# Design review: an antibody Fv against a Streptomyces NIPSNAP family protein

The starting design is an antibody Fv set against a largely helical face of a NIPSNAP family protein from Streptomyces sp. TS71-3. All structures are computed, and each effect comes from comparing predicted interfaces, with nothing measured.

Target: MRMITCVVQYVIDPAKIESFERFGHRWMELVDRHGGTHHGYFLPSEGASDRALALFSFPSLAAYEEYRALFGRDPEFIEADRIRDESGCVLRYERTFMRPLLPDRP

Starting design: VH: EVKLLESGGGLVKPGGSLKLSCTASGITLKNKWLSWVRQIPEKRLEWVASITRTSIKSYPDSVAGRFTISRDNVRNILYLQMSSLRSEDTALYYCARGALLGYWGQGTLVTVSS VL: DIVMTQAAFSNPVTLGTSASISCRSTKSLLYYDDLYLLYWYLQKPGQSPQLLIYQLYNRLSGVPNRFSSSGSGTDFTLRISRVEAEDVGVYYCAQLGYYSDTFGGGTKLEIK

The predicted pose of the binder on its target:
């Protein structure tokens, strides 16, 4: 078993940043409740107004598969998806899975 | 090794009741998606109950009001309480774990007959 | 209610050749972008069903890569390349949704 980090790069509609923030807050809760560790959403500050990043990790591929299995089935996940879908706050996204390389802690 | 074992099946008369159990080894059932699926003698599979990770229960119209899914997190047991049984409820009853229905038991046979 | 329809038998195949199993749904199974709520199970003789493929494209860990699934909307196909004797059994498609799960009638894979 090997830890896996999911990196999601978003292109968002800046006019709908408040909806994107609600989506992110909801999704951070879901990941934490369903076997993952969410490292946060990173929103536009300076520079491009339409790019955001989310990172979260699972202790194994099996844990990720259990989490993924809830998409389209679990009512809490469906409600979180409705925030995104009804507002149109996400224009596109790309999901990449990476092996984490983390600093040793002093 | 993950193993699910159903029990509690048997012969019952129409209108009767039966409680099925599913025990698990190698996995915990707490906070997991769990389901009951039956297989009618002609090999058709039919979902009959689900309980979500947060204990939301669902049933098809064919058994709604007659069947109740529940779990005992302390004892690690999934239950199916069946009442008002009909001949069309005759089937092999499987428990399944996960929202993908990825782990299945061997099934317990329920026969509803006069 | 989403009805899943399969033929009861596949076209018979010779060991080592390819097989295809078709499945149709009465409603689109597309949930979000490329996420299809379509699942494939195999029931070998005398065994419980086993999951092969979830959400249309994803093979479960341990399932050989000779199994693949494709489709769109309401029409789906499971393809088995280089069929082996142990692939014999009944293949079920399913949709697993929020408040209803439904299975196809099953397709028996036949070997010549």
């Amino acid at each position: 078993m090997r830890m896996i980090t999911c990196v999601v790069q978003y292109v968002i509609d800046p006019a709908k940043i408040e909806s994107f923030e609600r989506f992110g807050h909801r999704w951070m809760e879901l990941v934490d409740r369903h076997g993952g560790t969410h490292h946060g959403y990173f929103l536009p500050s300076e520079g491009a107004s339409d790019r955001a990043l989310a990172l979260f990790s699972f202790p194994s591929l099996a844990a990720y598969e259990e989490y993924r299995a809830l998409f389209g089935r679990d009512p809490e996940f469906i409600e979180a998806d409705r925030i995104r879908d009804e507002s149109g706050c996400v224009l596109r996204y790309e999901r990449t899975f990476m092996r984490p390389l983390l600093p040793d802690r002093p | 090794e993950v193993k699910l074992l159903e029990s509690g099946g048997g012969l019952v008369k129409p209108g009767g009741s039966l409680k099925l159990s599913c025990t698990a080894s190698g996995i915990t059932l707490k906070n997991k998606w769990l389901s009951w699926v039956r297989q009618i003698p002609e090999k058709r599979l039919e979902w009959v109950a689900s309980i979500t990770r947060t204990s939301i229960k669902s049933y098809p119209d064919s058994v709604a009001g007659r069947f109740t899914i529940s779990r005992d997190n302390v004892r690690n047991i999934l239950y199916l309480q069946m009442s008002s049984l009909r001949s069309e409820d005759t089937a092999l009853y499987y428990c399944a774990r996960g929202a993908l229905l990825g782990y299945w038991g061997q099934g317990t046979l329920v026969t509803v007959s006069s | 209610d989403i009805v899943m329809t399969q033929a009861a038998f596949s076209n018979p195949v010779t060991l080592g050749t390819s097989a295809s199993i078709s499945c149709r749904s009465t409603k689109s199974l597309l949930y979000y972008d490329d996420l299809y709520l379509l699942y494939w199970y195999l029931q070998k003789p005398g065994q419980s069903p086993q999951l092969l493929i979830y959400q249309l494209y994803n093979r479960l860990s341990g399932v050989p890569n000779r199994f693949s699934s494709s489709g769109s909307g309401t029409d789906f196909t499971l393809r088995i390349s280089r069929v082996e004797a142990e692939d014999v059994g009944v293949y079920y498609c399913a949709q697993l949704g929020y408040y209803s799960d439904t299975f196809g009638g099953g397709t028996k894979l036949e070997i010549k």

Numbering is sequential along each chain. Binder residues are marked VH or VL, and unmarked residues belong to the target.

The Fv straddles the target loop from Phe71 to Asp74. VH Trp33, VH Ala99, VL Leu96 and VL Asp101 gather around Arg73, while VH Lys32 and VH Arg97 form salt bridges with Glu66 on the preceding helix. CDR-H2 reaches His34 and Pro75, and CDR-L1 extends toward Asp81, Arg84 and Tyr93. Each variant is compared with its parent, the best design up to that point.

## The Glu65 helix and the adjoining loop

VL Tyr54→Trp changes a framework residue that only grazes Glu65. The variant's predicted grip on the target tightens, and it becomes the parent. The tryptophan lies against both Glu65 and Arg68, probably because its broader ring can cover the aliphatic stems of these charged side chains.

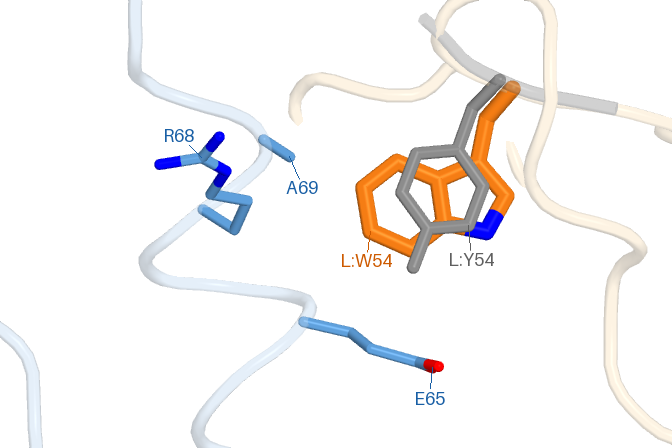
VL Tyr54→Trp near Glu65, Arg68 and Ala69, with the old side chain gray, the new one orange and target residues blue. Dashes in these pictures mark polar contacts in a single prediction; only those that persist from model to model count as bonds in the text.

The next variant is VH Ala99→Asp + VL Asp33→Trp + VL Leu37→Arg + VL Leu96→Asp. The alanine touches Ala69 and hydrogen-bonds to Arg73 through its backbone, the aspartate brushes Tyr93, and the leucines meet Gly72 and Arg73 respectively. Predicted binding trails the parent's by far, and no reliable pose emerges. Placing charges at snug nonpolar contacts is a plausible cause, though no swap can be singled out.

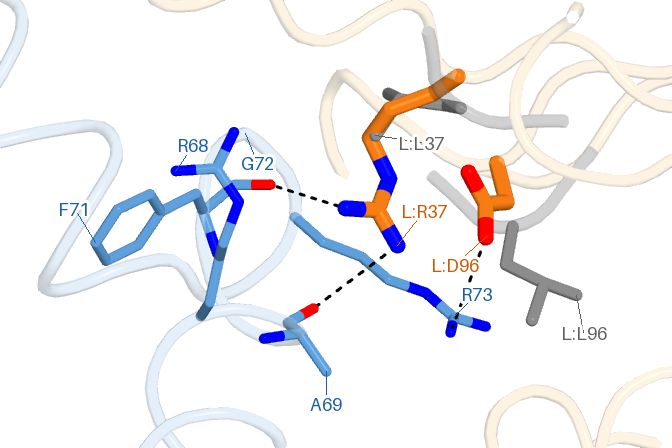
VL Leu37→Arg and VL Leu96→Asp beside Arg68, Ala69 and Phe71 to Arg73.

VL Leu37→Asp + VL Gln55→Tyr + VL Leu96→Tyr + VL Gly97→Gln replaces the same leucines, a glutamine bonded to the Arg68 backbone and a glycine whose backbone bonds to Arg73. With these introduced, computed affinity falls steeply. The Fv has no dependable placement, perhaps because the added bulk and charge keep the target loop from seating.

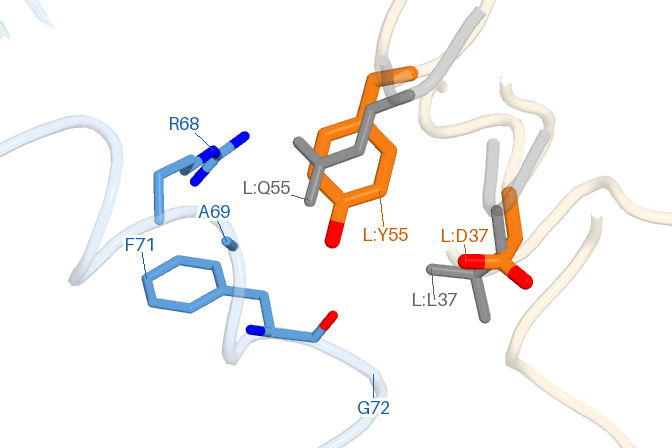
VL Gln55→Tyr and VL Leu37→Asp, laid onto the earlier design's pose near Arg68, Ala69, Phe71 and Gly72.

## The Glu76 helix and the Arg73 pocket

In VH Thr54→Arg + VL Tyr98→Asn, the threonine is at the fringe of Glu76 and the tyrosine rests on Ile78. The modelled grip neither tightens nor loosens, so the parent stays. The asparagine still meets Ile78. The arginine forms a salt bridge with Glu76 but also approaches the positive Arg33, which may offset the gain.

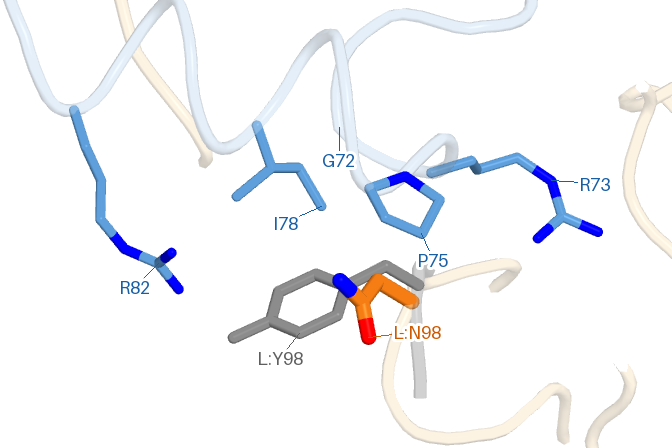
VL Tyr98→Asn among Gly72, Arg73, Pro75, Ile78 and Arg82.

VH Thr54→Ile + VL Tyr31→Ile + VL Leu96→Ser + VL Gly97→Gln alters that threonine, a tyrosine covering Gly72 and hydrogen-bonded to Asp81, and the leucine and glycine at Arg73. Binding is predicted to fall far short of the parent's. There is no trustworthy pose to inspect, but isoleucine cannot supply the tyrosine's hydroxyl, and serine offers little of the leucine's packing surface.

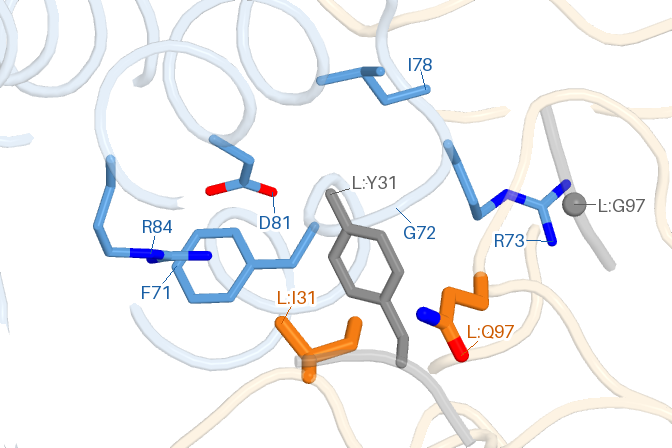
VL Tyr31→Ile and VL Gly97→Gln near Phe71 to Arg73, Ile78, Asp81 and Arg84.

VL Leu96→Tyr + VL Asp101→His changes both a packing partner of Arg73 and its salt-bridge partner. Expected affinity drops sharply. The tyrosine still lies against Arg73, but the histidine hardly reaches it. The VL Gly97 backbone bond to Arg73 and the VL Trp54 contact with Arg68 also disappear. Losing the countercharge is a likely contributor, and the larger ring may add crowding.

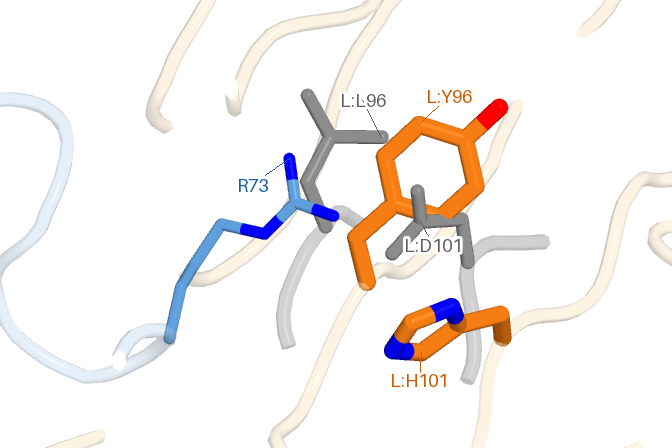
VL Leu96→Tyr and VL Asp101→His around Arg73.

VH Trp33→Phe + VL Trp54→Tyr shrinks the ring spanning Leu70, Arg73 and Asp74, and reverses the earlier swap over Glu65 and Arg68. The computed grip loosens. The phenylalanine keeps only Arg73, and the tyrosine trades its packing for a hydrogen bond to Glu65. New contacts from VL Tyr31 to Phe71 and VL Tyr98 to the Gly72 backbone apparently do not compensate. Since tyrosine is already the less favored choice at VL 54, the phenylalanine's share is unclear.

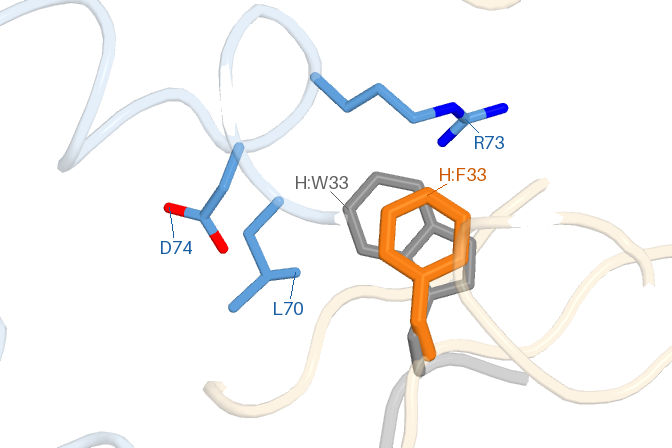
VH Trp33→Phe beside Leu70, Arg73 and Asp74.

VL Leu96→Val tests the leucine against Arg73 on its own. Modelled binding trails the parent's. Valine still touches Arg73, so the contacts alone do not explain the loss. Its shorter side chain, branched close to the backbone, may fit less closely.

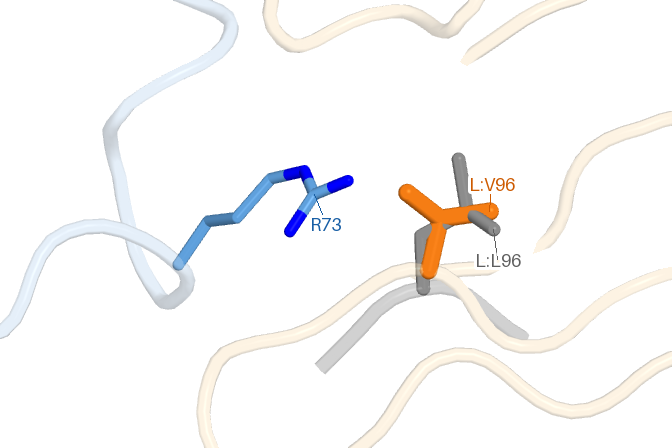
VL Leu96→Val next to Arg73.

## The Tyr93 strand and the CDR3 loops

VH Leu100→Met + VL Asp33→Trp replaces a leucine resting on Ala69 and the aspartate that skims Tyr93. With the pair introduced, predicted affinity rises, and this variant becomes the parent. The methionine reaches Glu65 as well as Ala69, the tryptophan settles on Tyr93, and VH Ala99 picks up Leu70. A flexible chain along the helix and a broad ring on the strand could each bury more surface, so the credit cannot be divided.

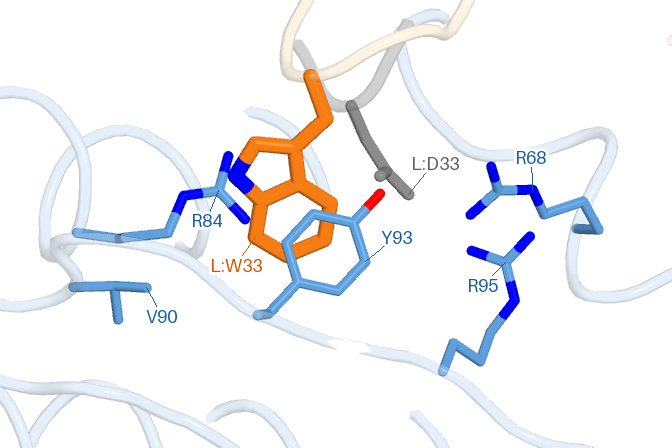
VL Asp33→Trp with Arg68, Arg84, Val90, Tyr93 and Arg95.

VL Leu96→Gly strips the side chain from a residue that now both lies against Arg73 and bonds to it through the backbone. The predicted grip loosens. Glycine scarcely contacts Arg73, and the salt bridge from VH Lys32 to Glu66 is lost too. Together with the valine result, this suggests that the pocket needs leucine's reach and shape.

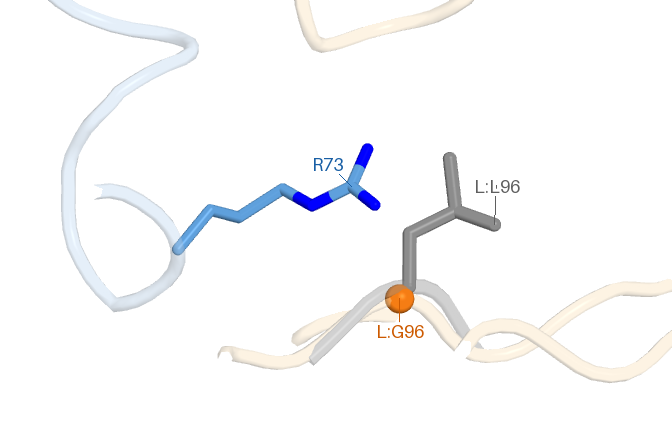
VL Leu96→Gly next to Arg73.

VH Gly98→Ser adds a small side chain where there is no lasting target contact. Computed binding resembles the parent's, and the swap is not kept. The serine just brushes Glu66, while the VH Lys32 salt bridge again disappears, suggesting that this bridge contributes little.

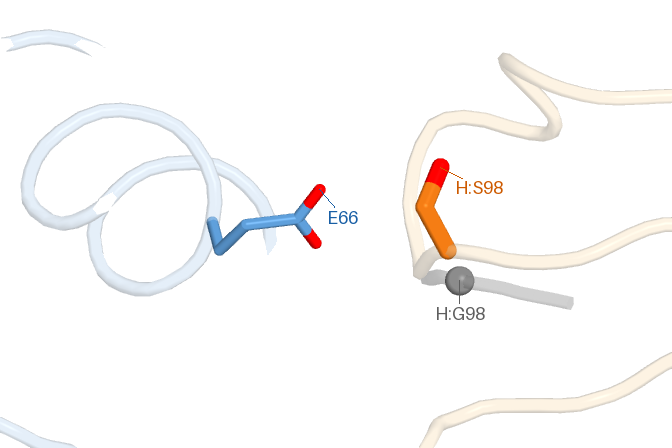
VH Gly98→Ser near Glu66.

## CDR-H2 and the light-chain rim

The next variant is VH Arg53→Tyr + VL Tyr32→Gly + VL Trp33→Asp + VL Leu37→Phe. In the parent, the arginine lies against Arg33 despite their like charges, hydrogen-bonds to His34 and pairs with Glu76. The tyrosine covers Arg84 and Asp85, the tryptophan Tyr93, and the leucine Gly72. Expected affinity falls. The new tyrosine touches Arg33 and His34 without the polar bonds, and the phenylalanine keeps Gly72, but the glycine and aspartate lose hold of the target. The loss probably reflects thinner contact at both ends of the site.

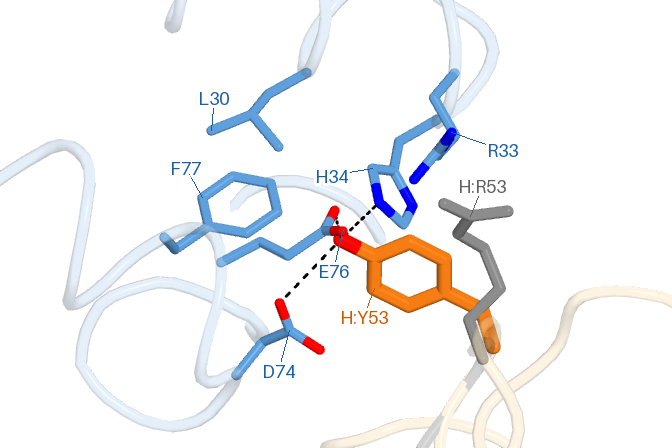
VH Arg53→Tyr among Leu30, Arg33, His34, Asp74, Glu76 and Phe77.

VH Ile56→Leu + VL Tyr31→Arg + VL Leu37→Val + VL Gly97→Asp changes the isoleucine on Pro75, the tyrosine at Gly72 and Asp81, the leucine on Gly72, and a glycine now only skirting the loop. The modelled grip loosens. The aspartate makes a backbone hydrogen bond to Arg73, but the new leucine and valine barely reach their partners. The arginine finds no stable contact, even with Asp81 available, so opposite charge seems a poor substitute for the ring's fit.

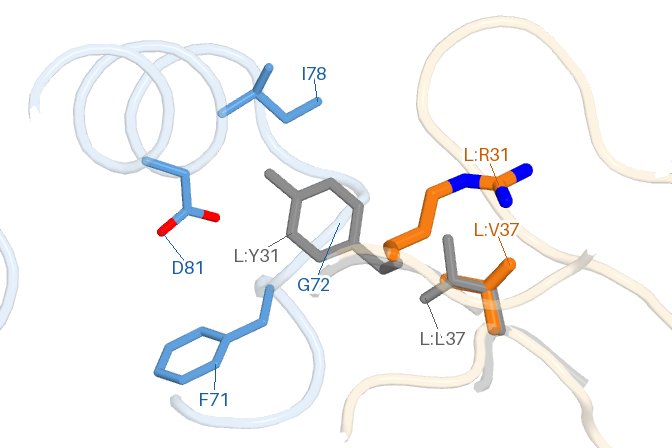
VL Tyr31→Arg and VL Leu37→Val near Phe71, Gly72, Ile78 and Asp81.

VL Leu37→Tyr + VL Tyr98→Leu replaces the leucine over Gly72 and a tyrosine that rests on Pro75 and Ile78 while bonding backbone to backbone with Gly72. Predicted binding lags far behind the parent's, with no credible pose. The cause is unresolved, since a phenylalanine at VL 37 and an asparagine at VL 98 each allow docking in other variants.

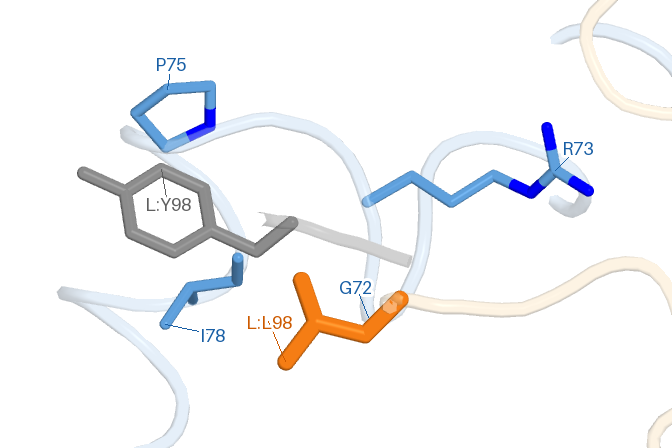
VL Tyr98→Leu with Gly72, Arg73, Pro75 and Ile78.

VH Thr54→Arg + VH Ser55→Ala revisits the threonine near Glu76 and changes a neighbor with no regular target contact. Computed affinity holds steady, and the parent is retained. The alanine stays clear of the target, and VL Gln55 gains a hydrogen bond to Arg68. The arginine again pairs with Glu76 close to Arg33, consistent with attraction and repulsion roughly cancelling.

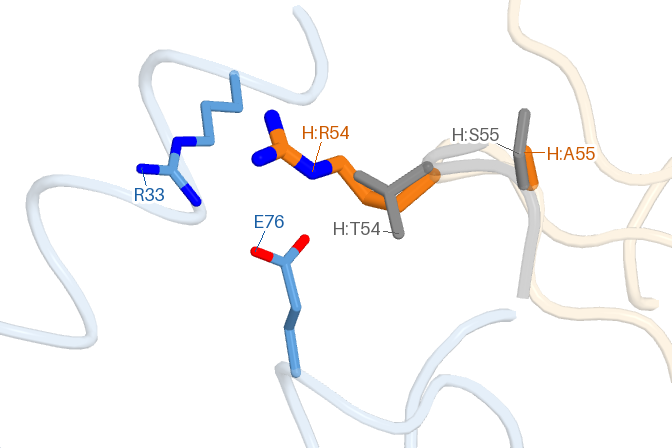
VH Thr54→Arg and VH Ser55→Ala near Arg33 and Glu76.

VH Thr54→Arg + VH Gly98→Ser + VL Tyr32→Ser + VL Tyr98→Arg combines two familiar VH swaps with changes to the tyrosine on Arg84 and Asp85 and the one on Gly72, Pro75 and Ile78. The predicted grip tightens, making this the parent.

VL Ser32 hydrogen-bonds to Arg84 and Asp85, and VL Tyr31 gains Ile78. VL Arg98 keeps Ile78, though near the like-charged Arg82. VH Arg54 bridges to Glu76 and lies against Arg33, VH Ser98 makes no persistent contact, and the VH Lys32 bridge is lost. The VH swaps show no benefit in earlier variants, which points tentatively to VL. The small serine may suit the charged surface and leave room for VL Trp33, which here spreads across Arg84 and Val90 to Tyr93 and hydrogen-bonds to Asp85.

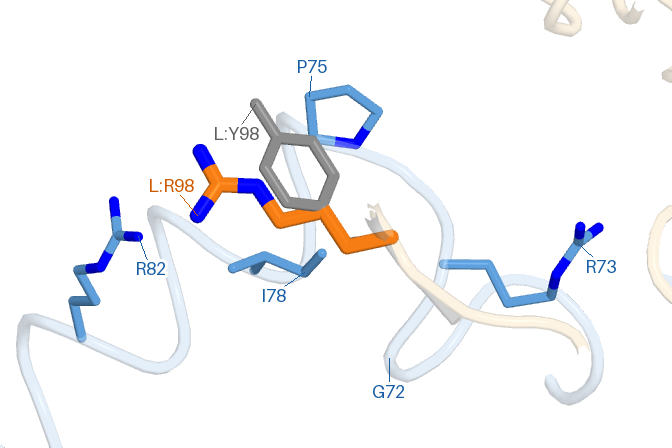
VL Tyr98→Arg among Gly72, Arg73, Pro75, Ile78 and Arg82.

## The binder residues around Gly72 and Arg73

VH Ala99→Leu + VL Asp101→Lys enlarges the alanine that nestles against Ala69 and Leu70 and bonds to Arg73, and reverses the charge of Arg73's salt-bridge partner. Modelled binding falls far below the parent's, and no convincing pose remains. Lysine would be expected to repel Arg73, and leucine may not fit against the helix.

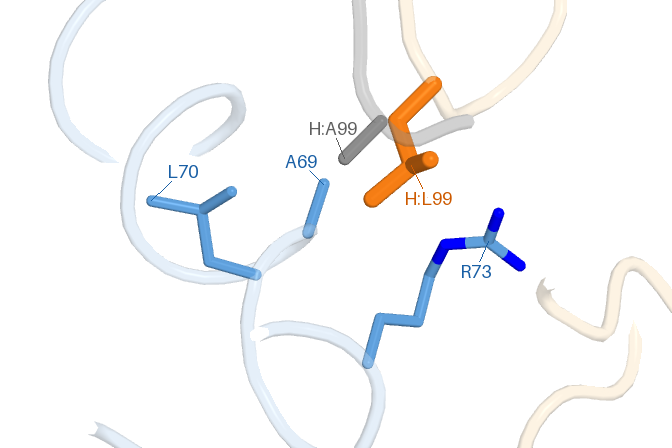
VH Ala99→Leu beside Ala69, Leu70 and Arg73.

VL Tyr31→Asp + VL Leu96→Thr replaces the tyrosine touching Gly72, Ile78 and Asp81 and the leucine holding Arg73. Predicted affinity drops heavily, and the placement becomes uncertain. Aspartate would remove the ring and bring a negative charge toward Asp81, while threonine shares the short, branched shape of valine. Either could contribute.

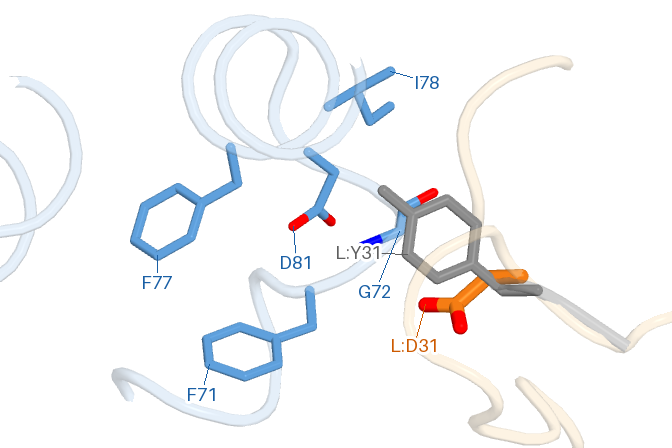
VL Tyr31→Asp, laid onto the earlier design's pose near Phe71, Gly72, Phe77, Ile78 and Asp81.

## The whole interface

The best design carries VH Thr54→Arg + VH Gly98→Ser + VH Leu100→Met + VL Tyr32→Ser + VL Asp33→Trp + VL Tyr54→Trp + VL Tyr98→Arg. It is predicted to bind far better than the starting design, with a confidently modelled interface.

Final design: VH: EVKLLESGGGLVKPGGSLKLSCTASGITLKNKWLSWVRQIPEKRLEWVASITRRSIKSYPDSVAGRFTISRDNVRNILYLQMSSLRSEDTALYYCARSAMLGYWGQGTLVTVSS VL: DIVMTQAAFSNPVTLGTSASISCRSTKSLLYSWDLYLLYWYLQKPGQSPQLLIWQLYNRLSGVPNRFSSSGSGTDFTLRISRVEAEDVGVYYCAQLGRYSDTFGGGTKLEIK

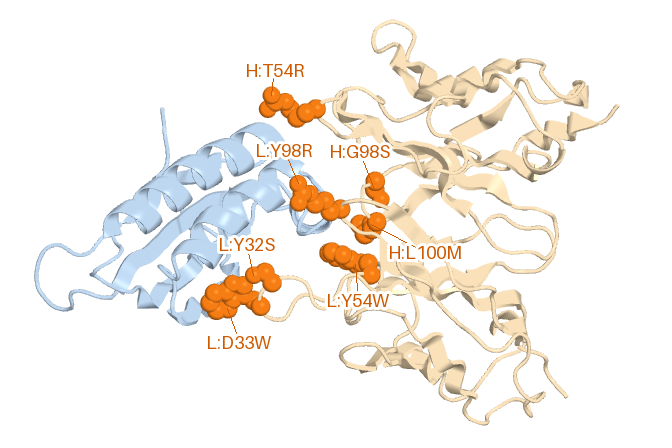
The final complex, with the target pale blue, the binder pale orange and the side chains that differ from the start as orange spheres.

The predictions favor preserving the pocket around Arg73: a broad ring at VH Trp33, a small residue at VH Ala99, leucine at VL 96 and a negative charge at VL Asp101. The leucine has the most direct support, since valine and glycine each lower predicted affinity on their own. Nearby, the favored designs keep VL Leu37 over Gly72, VL Tyr31 bonded to Asp81, VH Arg53 at His34 and VH Arg97 paired with Glu66.

The room for change lies at the rim. Tryptophan at VL 54, covering Glu65 and Arg68, is the only gain traced to a single swap. In combination, the predictions also favor tryptophan at VL 33 against the Tyr93 strand, a small hydrogen-bonding residue at VL 32 and methionine at VH 100. Arginines at VH 54 and VL 98 are tolerated, though each sits near a like charge. The changes to avoid are shrinking VL Leu96, removing Arg73's countercharge, giving up the VL Tyr31 ring, and combining bulky or charged swaps around Ala69 to Arg73.